Side-chain replacements in an antibody Fv directed at a thioredoxin-like protein

A proline at the start of a helix, within a short motif bounded by two cysteines, marked the site studied on a bacterial thioredoxin-like fold domain-containing protein. All structures and binding changes came from computation, and none was measured.

Target sequence: MKIQVAGPGCPRCKETHKNVINACAELNLAADVEYITDIAKITQLGILATPAVIVDGKVVLSGRMPTVEELKRLLQK

Starting antibody Fv: VH: QVQLVQSGAEVKKPGASVKVSCKASGYTSDDYFIHWVRQAPGQGLEWMGRIDVEDGQTKYAPRLQDRVTMTRDTSTSTVYMELSSLRSEDTAVYYCAREEETDDGSYFYWGQGTTVTVSS VL: DVVMTQSPLSLPVTLGQPASISCKSSQSLLLSKNLNFLNWFQQRPGQSPRRLIYEVSKRDSGVPDRFSGSGSGTDFTLKISRVEAEDVGVYYCMQDYNAPYTFGQGTRLEIK

Backbone model:
């Protein structure tokens, strides 16, 4: 499973990154988590609002900061 | 430039509550946290919690979570911290601080501090 | 809670000389790759704190380049290449890896 967190390094984006890592740990999920801060790459991925969470190439959340519990539900689907 | 202006000093009795305001003015962005940090006389800094002003999500220090509440009023650009069941050890200067990211860097602005004195 | 331990707690320095402050965390602050959640703050006498450094080595806007940070994992250092009179105050490291975010005890920098 590949998870990407996209955002230009804002406080909400950094918190989202931490929450993804913690959600994976709580689920015992082996995931490759990438943190993307390059604005050109974010735009190329079609991300319109940050923070964004992308799971296996599909945007599952954008434009808000998810909780760890919300991410656990999203990642179990 | 962002300025954070806090409400004035307070004197309280044990068992009371205090509510400190923190108003942002000047140029602002939507993507920031407001932290609350206190400093007892002659002591270091203690993080109390933070609020995401966009959506109101909070995170509190566990040893304060039963007594602290942080709220925001987006129409006035004001954040509030309320601490209940005050004790003498809550005597401190209370700071709000704004964490934000802009095109030209990252910033951590601080209010002037609000002295809260709890005396029996 | 993550315990942040600073040394020295008192640091007298001659003007124009370098200063170095150590900060150690009770657990790793490294999240991924080279991303560590370690900040440095300065509090001048009678003033509110001011952030100098975030993410170990990144200076806040307006912070002079005589301030630099380094380290990773659990061991971090703040350096001032040439101490000026305006640098008098207390310096705190802070982790924002896990809540509650925690500060070191502070290092008081004084001019000899």
């Amino acid at each position: 499973m590949k998870i990407q967190v996209a955002g230009p390094g804002c406080p909400r984006c950094k918190e989202t990154h931490k929450n993804v890592i913690n959600a994976c740990a709580e689920l015992n999920l082996a995931a490759d988590v990438e943190y993307i801060t390059d604005i050109a790459k974010i735009t190329q991925l079609g991300i319109l609002a940050t923070p964004a969470v992308i799971v296996d190439g599909k945007v599952v959340l954008s434009g808000r900061m998810p909780t760890v519990e919300e991410l656990k539900r999203l990642l179990q689907k | 430039q962002v300025q954070l202006v806090q409400s004035g000093a307070e004197v309280k009795k044990p068992g009371a509550s205090v509510k400190v305001s923190c108003k942002a003015s000047g140029y602002t962005s939507d993507d920031y946290f407001i932290h609350w940090v206190r400093q007892a006389p002659g002591q270091g800094l203690e993080w109390m919690g933070r609020i995401d002003v966009e959506d109101g999500q909070t995170k509190y220090a566990p040893r304060l979570q039963d007594r602290v509440t942080m709220t925001r009023d987006t129409s006035t650009s004001t954040v509030y911290m309320e601490l209940s069941s005050l004790r003498s050890e809550d005597t401190a200067v209370y700071y709000c601080a704004r964490e934000e990211e802009t095109d030209d860097g990252s910033y951590f602005y601080w209010g002037q501090g609000t002295t809260v004195t709890v005396s029996s | 809670d993550v315990v942040m331990t600073q040394s020295p707690l008192s640091l007298p320095v001659t003007l124009g000389q370098p200063a170095s402050i150590s900060c150690k965390s009770s657990q790793s602050l490294l999240l991924s790759k080279n991303l560590n959640f370690l900040n440095w703050f300065q509090q001048r006498p009678g003033q509110s704190p001011r952030r100098l450094i975030y993410e170990v080595s990144k200076r806040d806007s307006g912070v002079p380049d005589r301030f630099s940070g380094s380290g990773s994992g659990t061991d971090f250092t703040l350096k001032i290449s040439r101490v000026e009179a305006e640098d008098v105050g207390v310096y705190y490291c802070m982790q924002d890896y896990n809540a509650p975010y925690t500060f070191g005890q502070g290092t008081r920098l004084e001019i000899k």

Numbering was sequential along each chain, without an antibody scheme. The proline, target P11, lay against heavy-chain F33, as did target R12, E15 and M65. Heavy-chain D31 and D52 formed salt bridges with target R12, and heavy-chain R50 and K59 with target E15. The light chain met target K14, H17, K18 and I21 along the helix, and Y35 on a strand.

Swapping in heavy-chain Y107R + light-chain F37L was predicted to give a stronger binder than the starting design. Heavy-chain position 107 had no lasting target contact with either side chain, and light-chain L37 rested against target K18 as the phenylalanine had. The contacts did not explain the gain. Both replacements were carried forward.

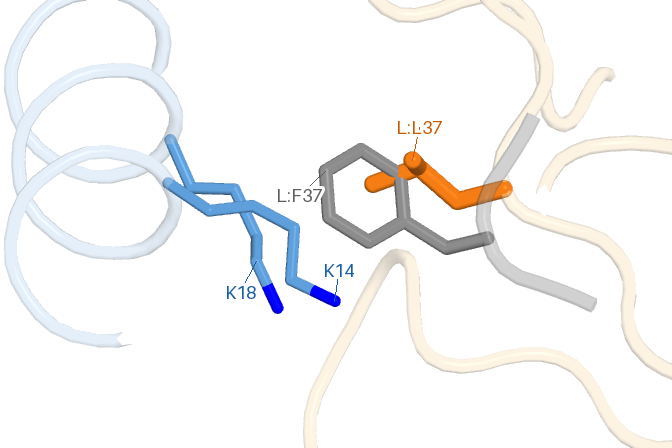
Light-chain F37L is shown near target K14 and K18, with the old side chain gray, the new one orange and target residues blue. These views use one predicted model apiece and draw its polar contacts as dashes; the text follows the consensus of the predictions, so the two can differ.

The computed effect of heavy-chain E54L + heavy-chain E101L + light-chain V56A on binding was favorable. Heavy-chain L54 gave up a salt bridge to target R12 but stayed against it, while heavy-chain L101 added target P8 to the glutamate's contacts with G9 and C10. Light-chain position 56 remained out of steady contact. Leucine plausibly suited the uncharged target loop, although its share was not isolated. All three were kept.

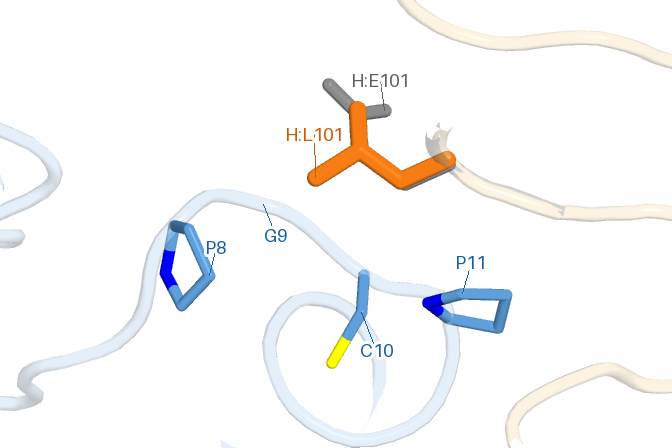
Heavy-chain E101L is shown with target P8, G9, C10 and P11.

Following heavy-chain F33M + light-chain D96Q, the modelled complex was less stable than that of the best design so far. The methionine missed target E15, which also lost its salt bridge to heavy-chain K59. Target K14 lost its bridges to light-chain D96 and heavy-chain E99, pairing instead with light-chain E55. Either replacement could have been responsible, and neither was kept.

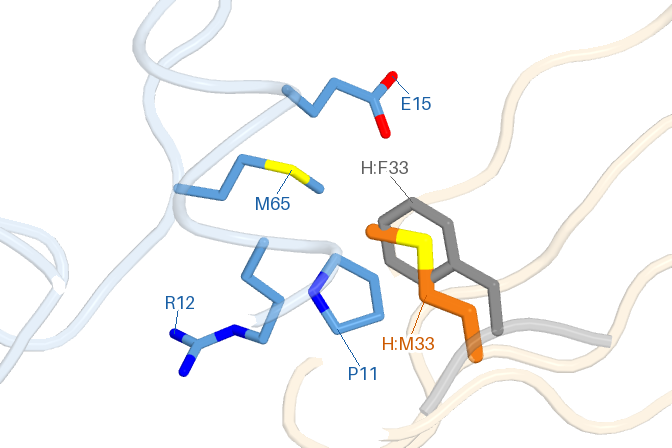
Heavy-chain F33M is shown with target P11, R12, E15 and M65.

Bearing heavy-chain F33Q + heavy-chain K59R + light-chain Y97E, the Fv was predicted to bind less strongly and was set aside. Of the aromatic ring's target partners, the polar glutamine retained only P11, and the arginine did not reproduce the lysine's salt bridge to target E15 despite sharing its charge. Light-chain position 97 stayed peripheral.

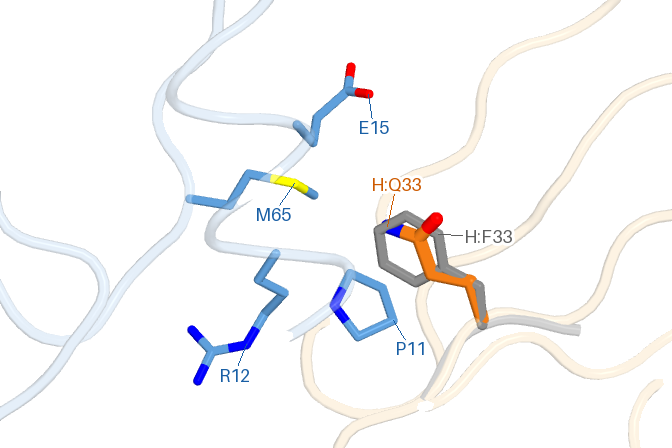
Heavy-chain F33Q appears beside target P11, R12, E15 and M65.

Given heavy-chain E99D + heavy-chain L101E + light-chain Y97L, binding was expected to diminish. The aspartate still met target P11 but, probably being too short, no longer paired with target K14, which again exchanged light-chain D96 for E55. Restoring glutamate at heavy-chain 101 forfeited target P8, and the light-chain leucine only grazed target K18. The design was dropped.

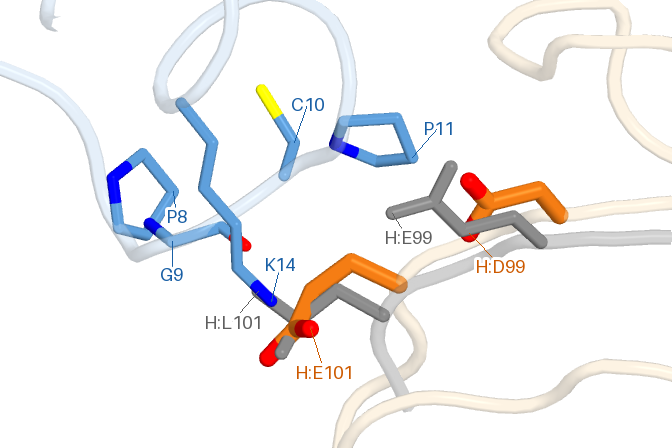
Heavy-chain L101E + E99D are shown with target P8 through P11 and K14.

Placed in the best design so far, heavy-chain Y32L + heavy-chain F33L + light-chain D96S seemed strongly unfavorable to predicted binding. Heavy-chain L33 held target P11 and R12 but not E15 or M65, and heavy-chain position 32 lost a faint contact with P11. The serine kept a backbone hydrogen bond to target K18, which needs no particular side chain, but lacked the charge to pair with K14. None was retained.

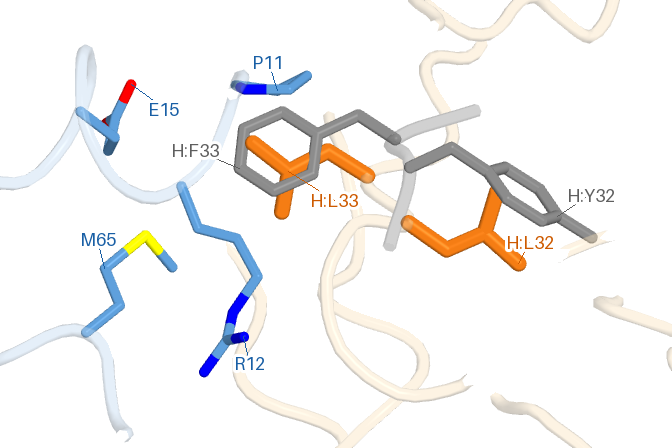
Heavy-chain F33L + Y32L are shown with target P11, R12, E15 and M65.

Introducing heavy-chain D55G alone made the Fv a stronger predicted binder. Neither residue engaged the target steadily, and heavy-chain D31 eased away from target C10, so the contacts offered no explanation. Glycine may have allowed its loop a more favorable backbone shape. The replacement joined the best design so far.

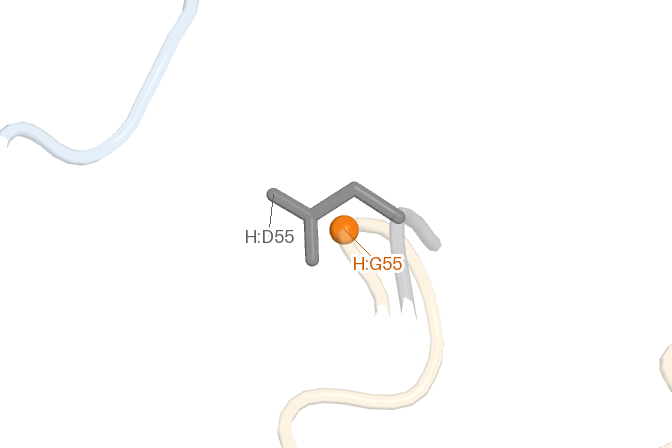
Heavy-chain D55G is shown, with no target residue near enough to draw.

For heavy-chain E99W + light-chain S32H + light-chain L37E, the computed effect on binding was highly unfavorable. The histidine settled against target H17 and Y35, but the tryptophan abandoned both target P11 and the salt bridge to K14, and light-chain E37 only skirted target K14 and K18. Heavy-chain F33, L54 and L101 also lost contacts, suggesting a wider disturbance. The design was discarded.

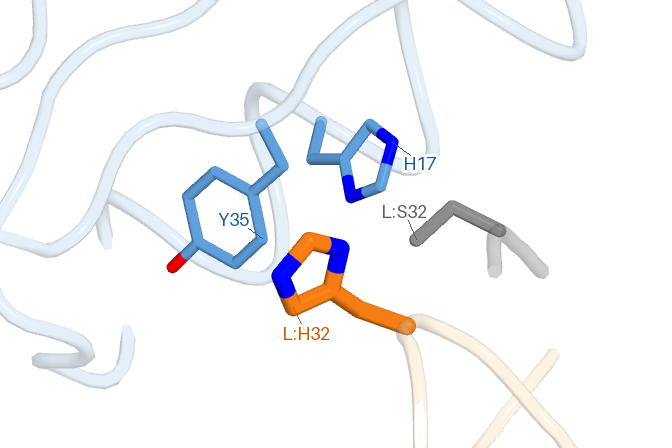
Light-chain S32H is shown with target H17 and Y35.

After heavy-chain D31Q + heavy-chain E99F + light-chain D96V, the complex was predicted to be far less stable. The Fv could not be placed reliably on the target, so its new contacts were unknown. Removal of both acidic partners of target K14 was a possible cause. None was carried forward.

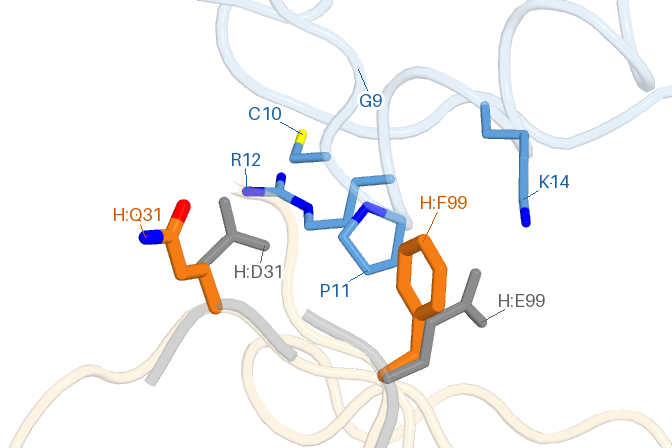
Heavy-chain E99F + D31Q are laid onto the earlier design's pose, beside target G9 through R12 and K14.

Carrying heavy-chain L54N + light-chain L31F, the Fv bound much less strongly in the model. The asparagine still met target R12, and the phenylalanine still lay against target H17, K18 and I21, leaving the loss unexplained by contacts. Added polarity at the former site or bulk at the latter may have fitted poorly. Both leucines stayed.

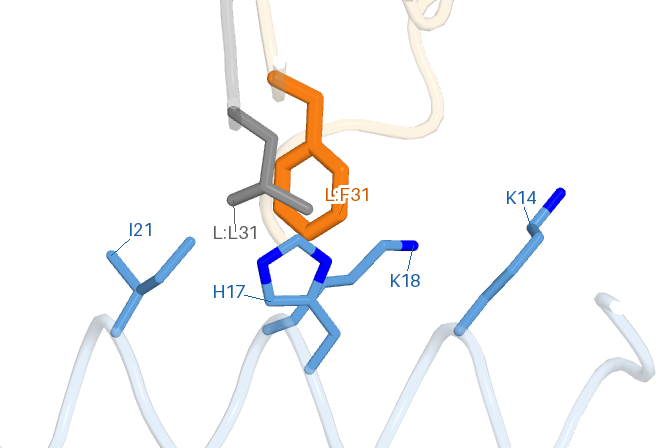
Light-chain L31F is shown with target K14, H17, K18 and I21.

With heavy-chain E99M + heavy-chain L101D, greatly diminished binding was expected. The methionine kept neither the contact with target P11 nor the salt bridge to K14. The aspartate left the target loop from P8 to C10 and lay against K14, with a backbone hydrogen bond that apparently did not compensate. The design was not kept.

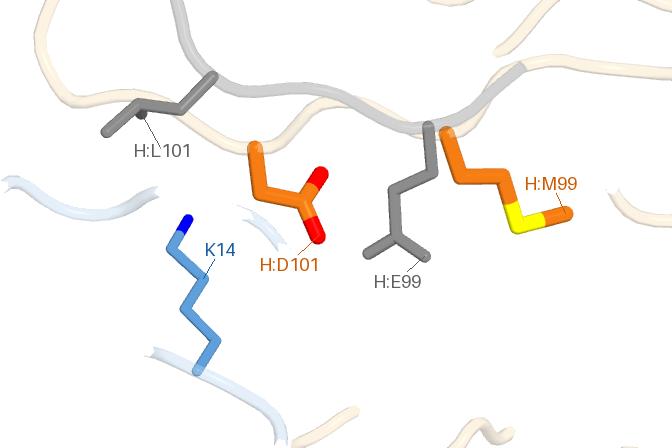
Heavy-chain L101D + E99M are shown near target K14, with the old binder laid onto the new pose.

On its own, heavy-chain L101G appeared unfavorable to modelled binding. Where leucine had covered target P8, G9 and C10, glycine only brushed G9, C10 and P11, and heavy-chain F33 lost touch with target E15. This supported a packing role for the leucine, which was retained.

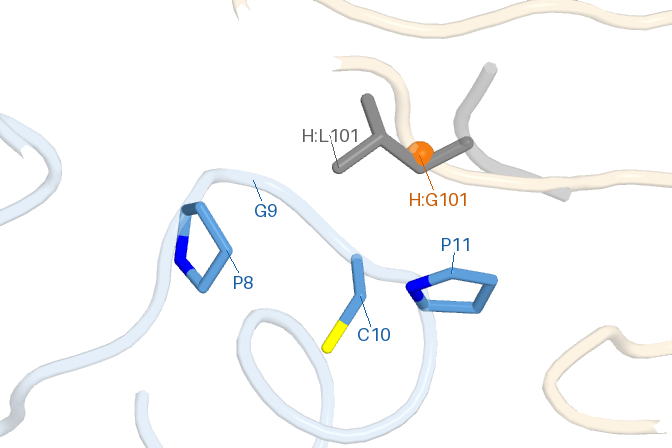
Heavy-chain L101G appears beside target P8, G9, C10 and P11.

Swapping in light-chain Y101E left predicted binding about as good as before. The tyrosine's hydrogen bond to target K18 gave way to a glancing contact, with no salt bridge despite the opposite charges. That bond therefore seemed dispensable, but the replacement was not adopted.

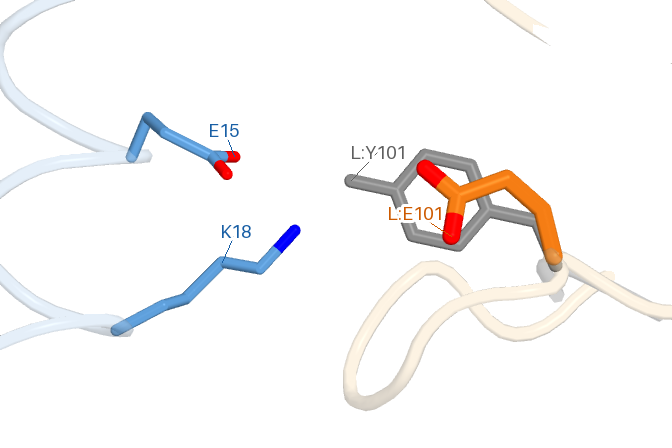
Light-chain Y101E is shown with target E15 and K18.

The effect of heavy-chain F33V on binding was computed to be strongly unfavorable. Valine reached target P11 but not R12, E15 or M65. Heavy-chain D52 also parted from target M65, and heavy-chain R50 came close to the like-charged target K18. A small branched side chain apparently could not span the surface covered by the ring, and phenylalanine stayed.

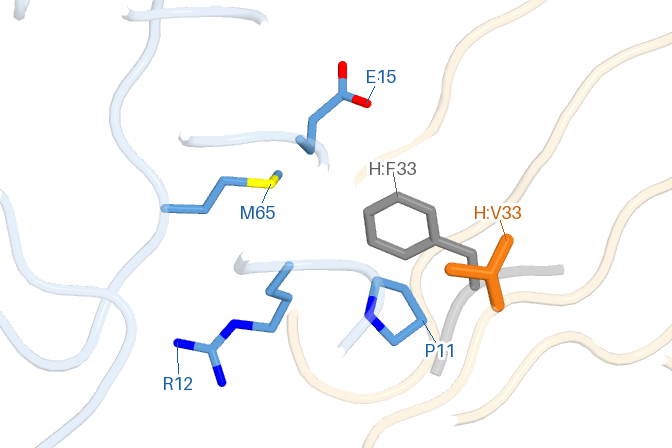
Heavy-chain F33V is shown with target P11, R12, E15 and M65.

Following light-chain L37N, the modelled complex was about equally stable. Contact with target K18 loosened, and light-chain L35, D96 and Y101 lost interactions with target Y35, K14 and K18, respectively. Those interactions perhaps contributed little. The best design so far stood unchanged.

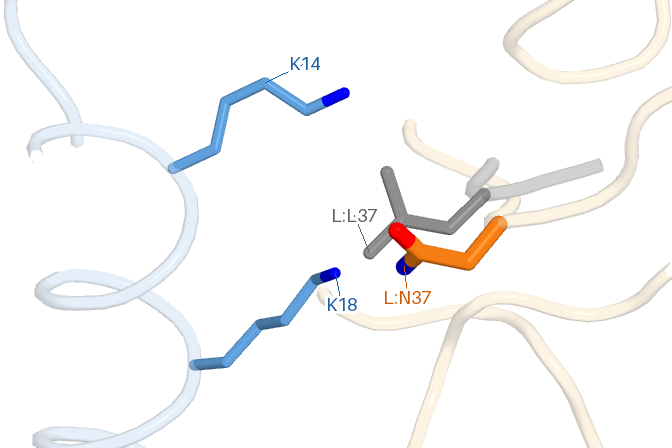
Light-chain L37N is shown with target K14 and K18.

Bearing heavy-chain E100L + heavy-chain L101S + light-chain D96S, the Fv was expected to bind less strongly and was set aside. Heavy-chain S101 traded the leucine's packing for a hydrogen bond to the backbone of target G9, while heavy-chain position 100 remained marginal. Target K14 lost its salt bridges to both light-chain D96 and heavy-chain E99, so packing and charge may each have mattered.

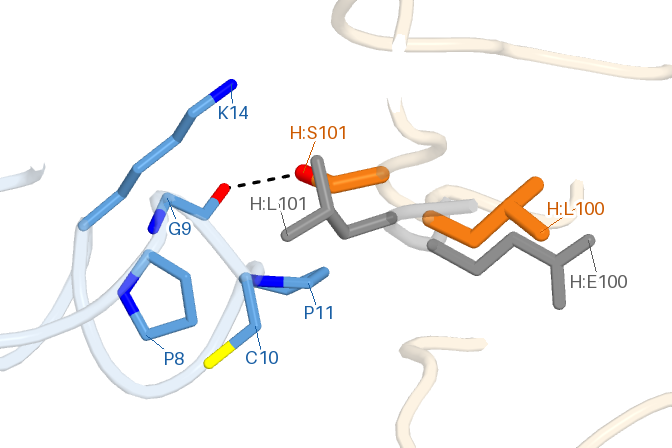
Heavy-chain L101S + E100L are shown with target P8 through P11 and K14.

The best design overall combined heavy-chain E54L + D55G + E101L + Y107R with light-chain F37L + V56A. It was predicted to bind far better than the starting Fv, through a confidently modelled interface.

Final antibody Fv: VH: QVQLVQSGAEVKKPGASVKVSCKASGYTSDDYFIHWVRQAPGQGLEWMGRIDVLGGQTKYAPRLQDRVTMTRDTSTSTVYMELSSLRSEDTAVYYCAREELTDDGSRFYWGQGTTVTVSS VL: DVVMTQSPLSLPVTLGQPASISCKSSQSLLLSKNLNLLNWFQQRPGQSPRRLIYEASKRDSGVPDRFSGSGSGTDFTLKISRVEAEDVGVYYCMQDYNAPYTFGQGTRLEIK

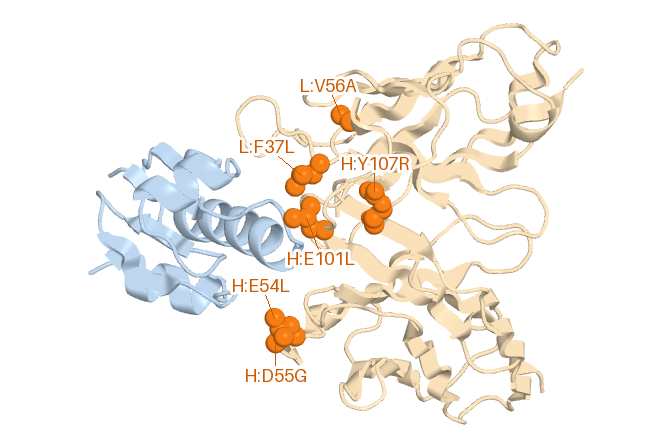
The final complex is shown with the target pale blue, the Fv pale orange and side chains differing from the start as orange spheres.

The predictions favored a broad aromatic ring at heavy-chain 33, across target P11, R12, E15 and M65, and a nonpolar leucine at heavy-chain 101, against target P8 to C10. Single replacements supported both, along with glycine at heavy-chain 55. Evidence from combined replacements also favored glutamate at heavy-chain 99 facing target K14, leucines at heavy-chain 54 and light-chain 31, and, less clearly, aspartate at light-chain 96. Salt bridges from heavy-chain D52 to target R12 and from heavy-chain R50 and K59 to target E15 persisted but were not tested singly. Light-chain 37 and 101, near target K18, each tolerated a polar replacement. The predictions disfavored designs with nonaromatic residues at heavy-chain 33, shorter or uncharged ones at heavy-chain 99, or small or acidic ones at heavy-chain 101.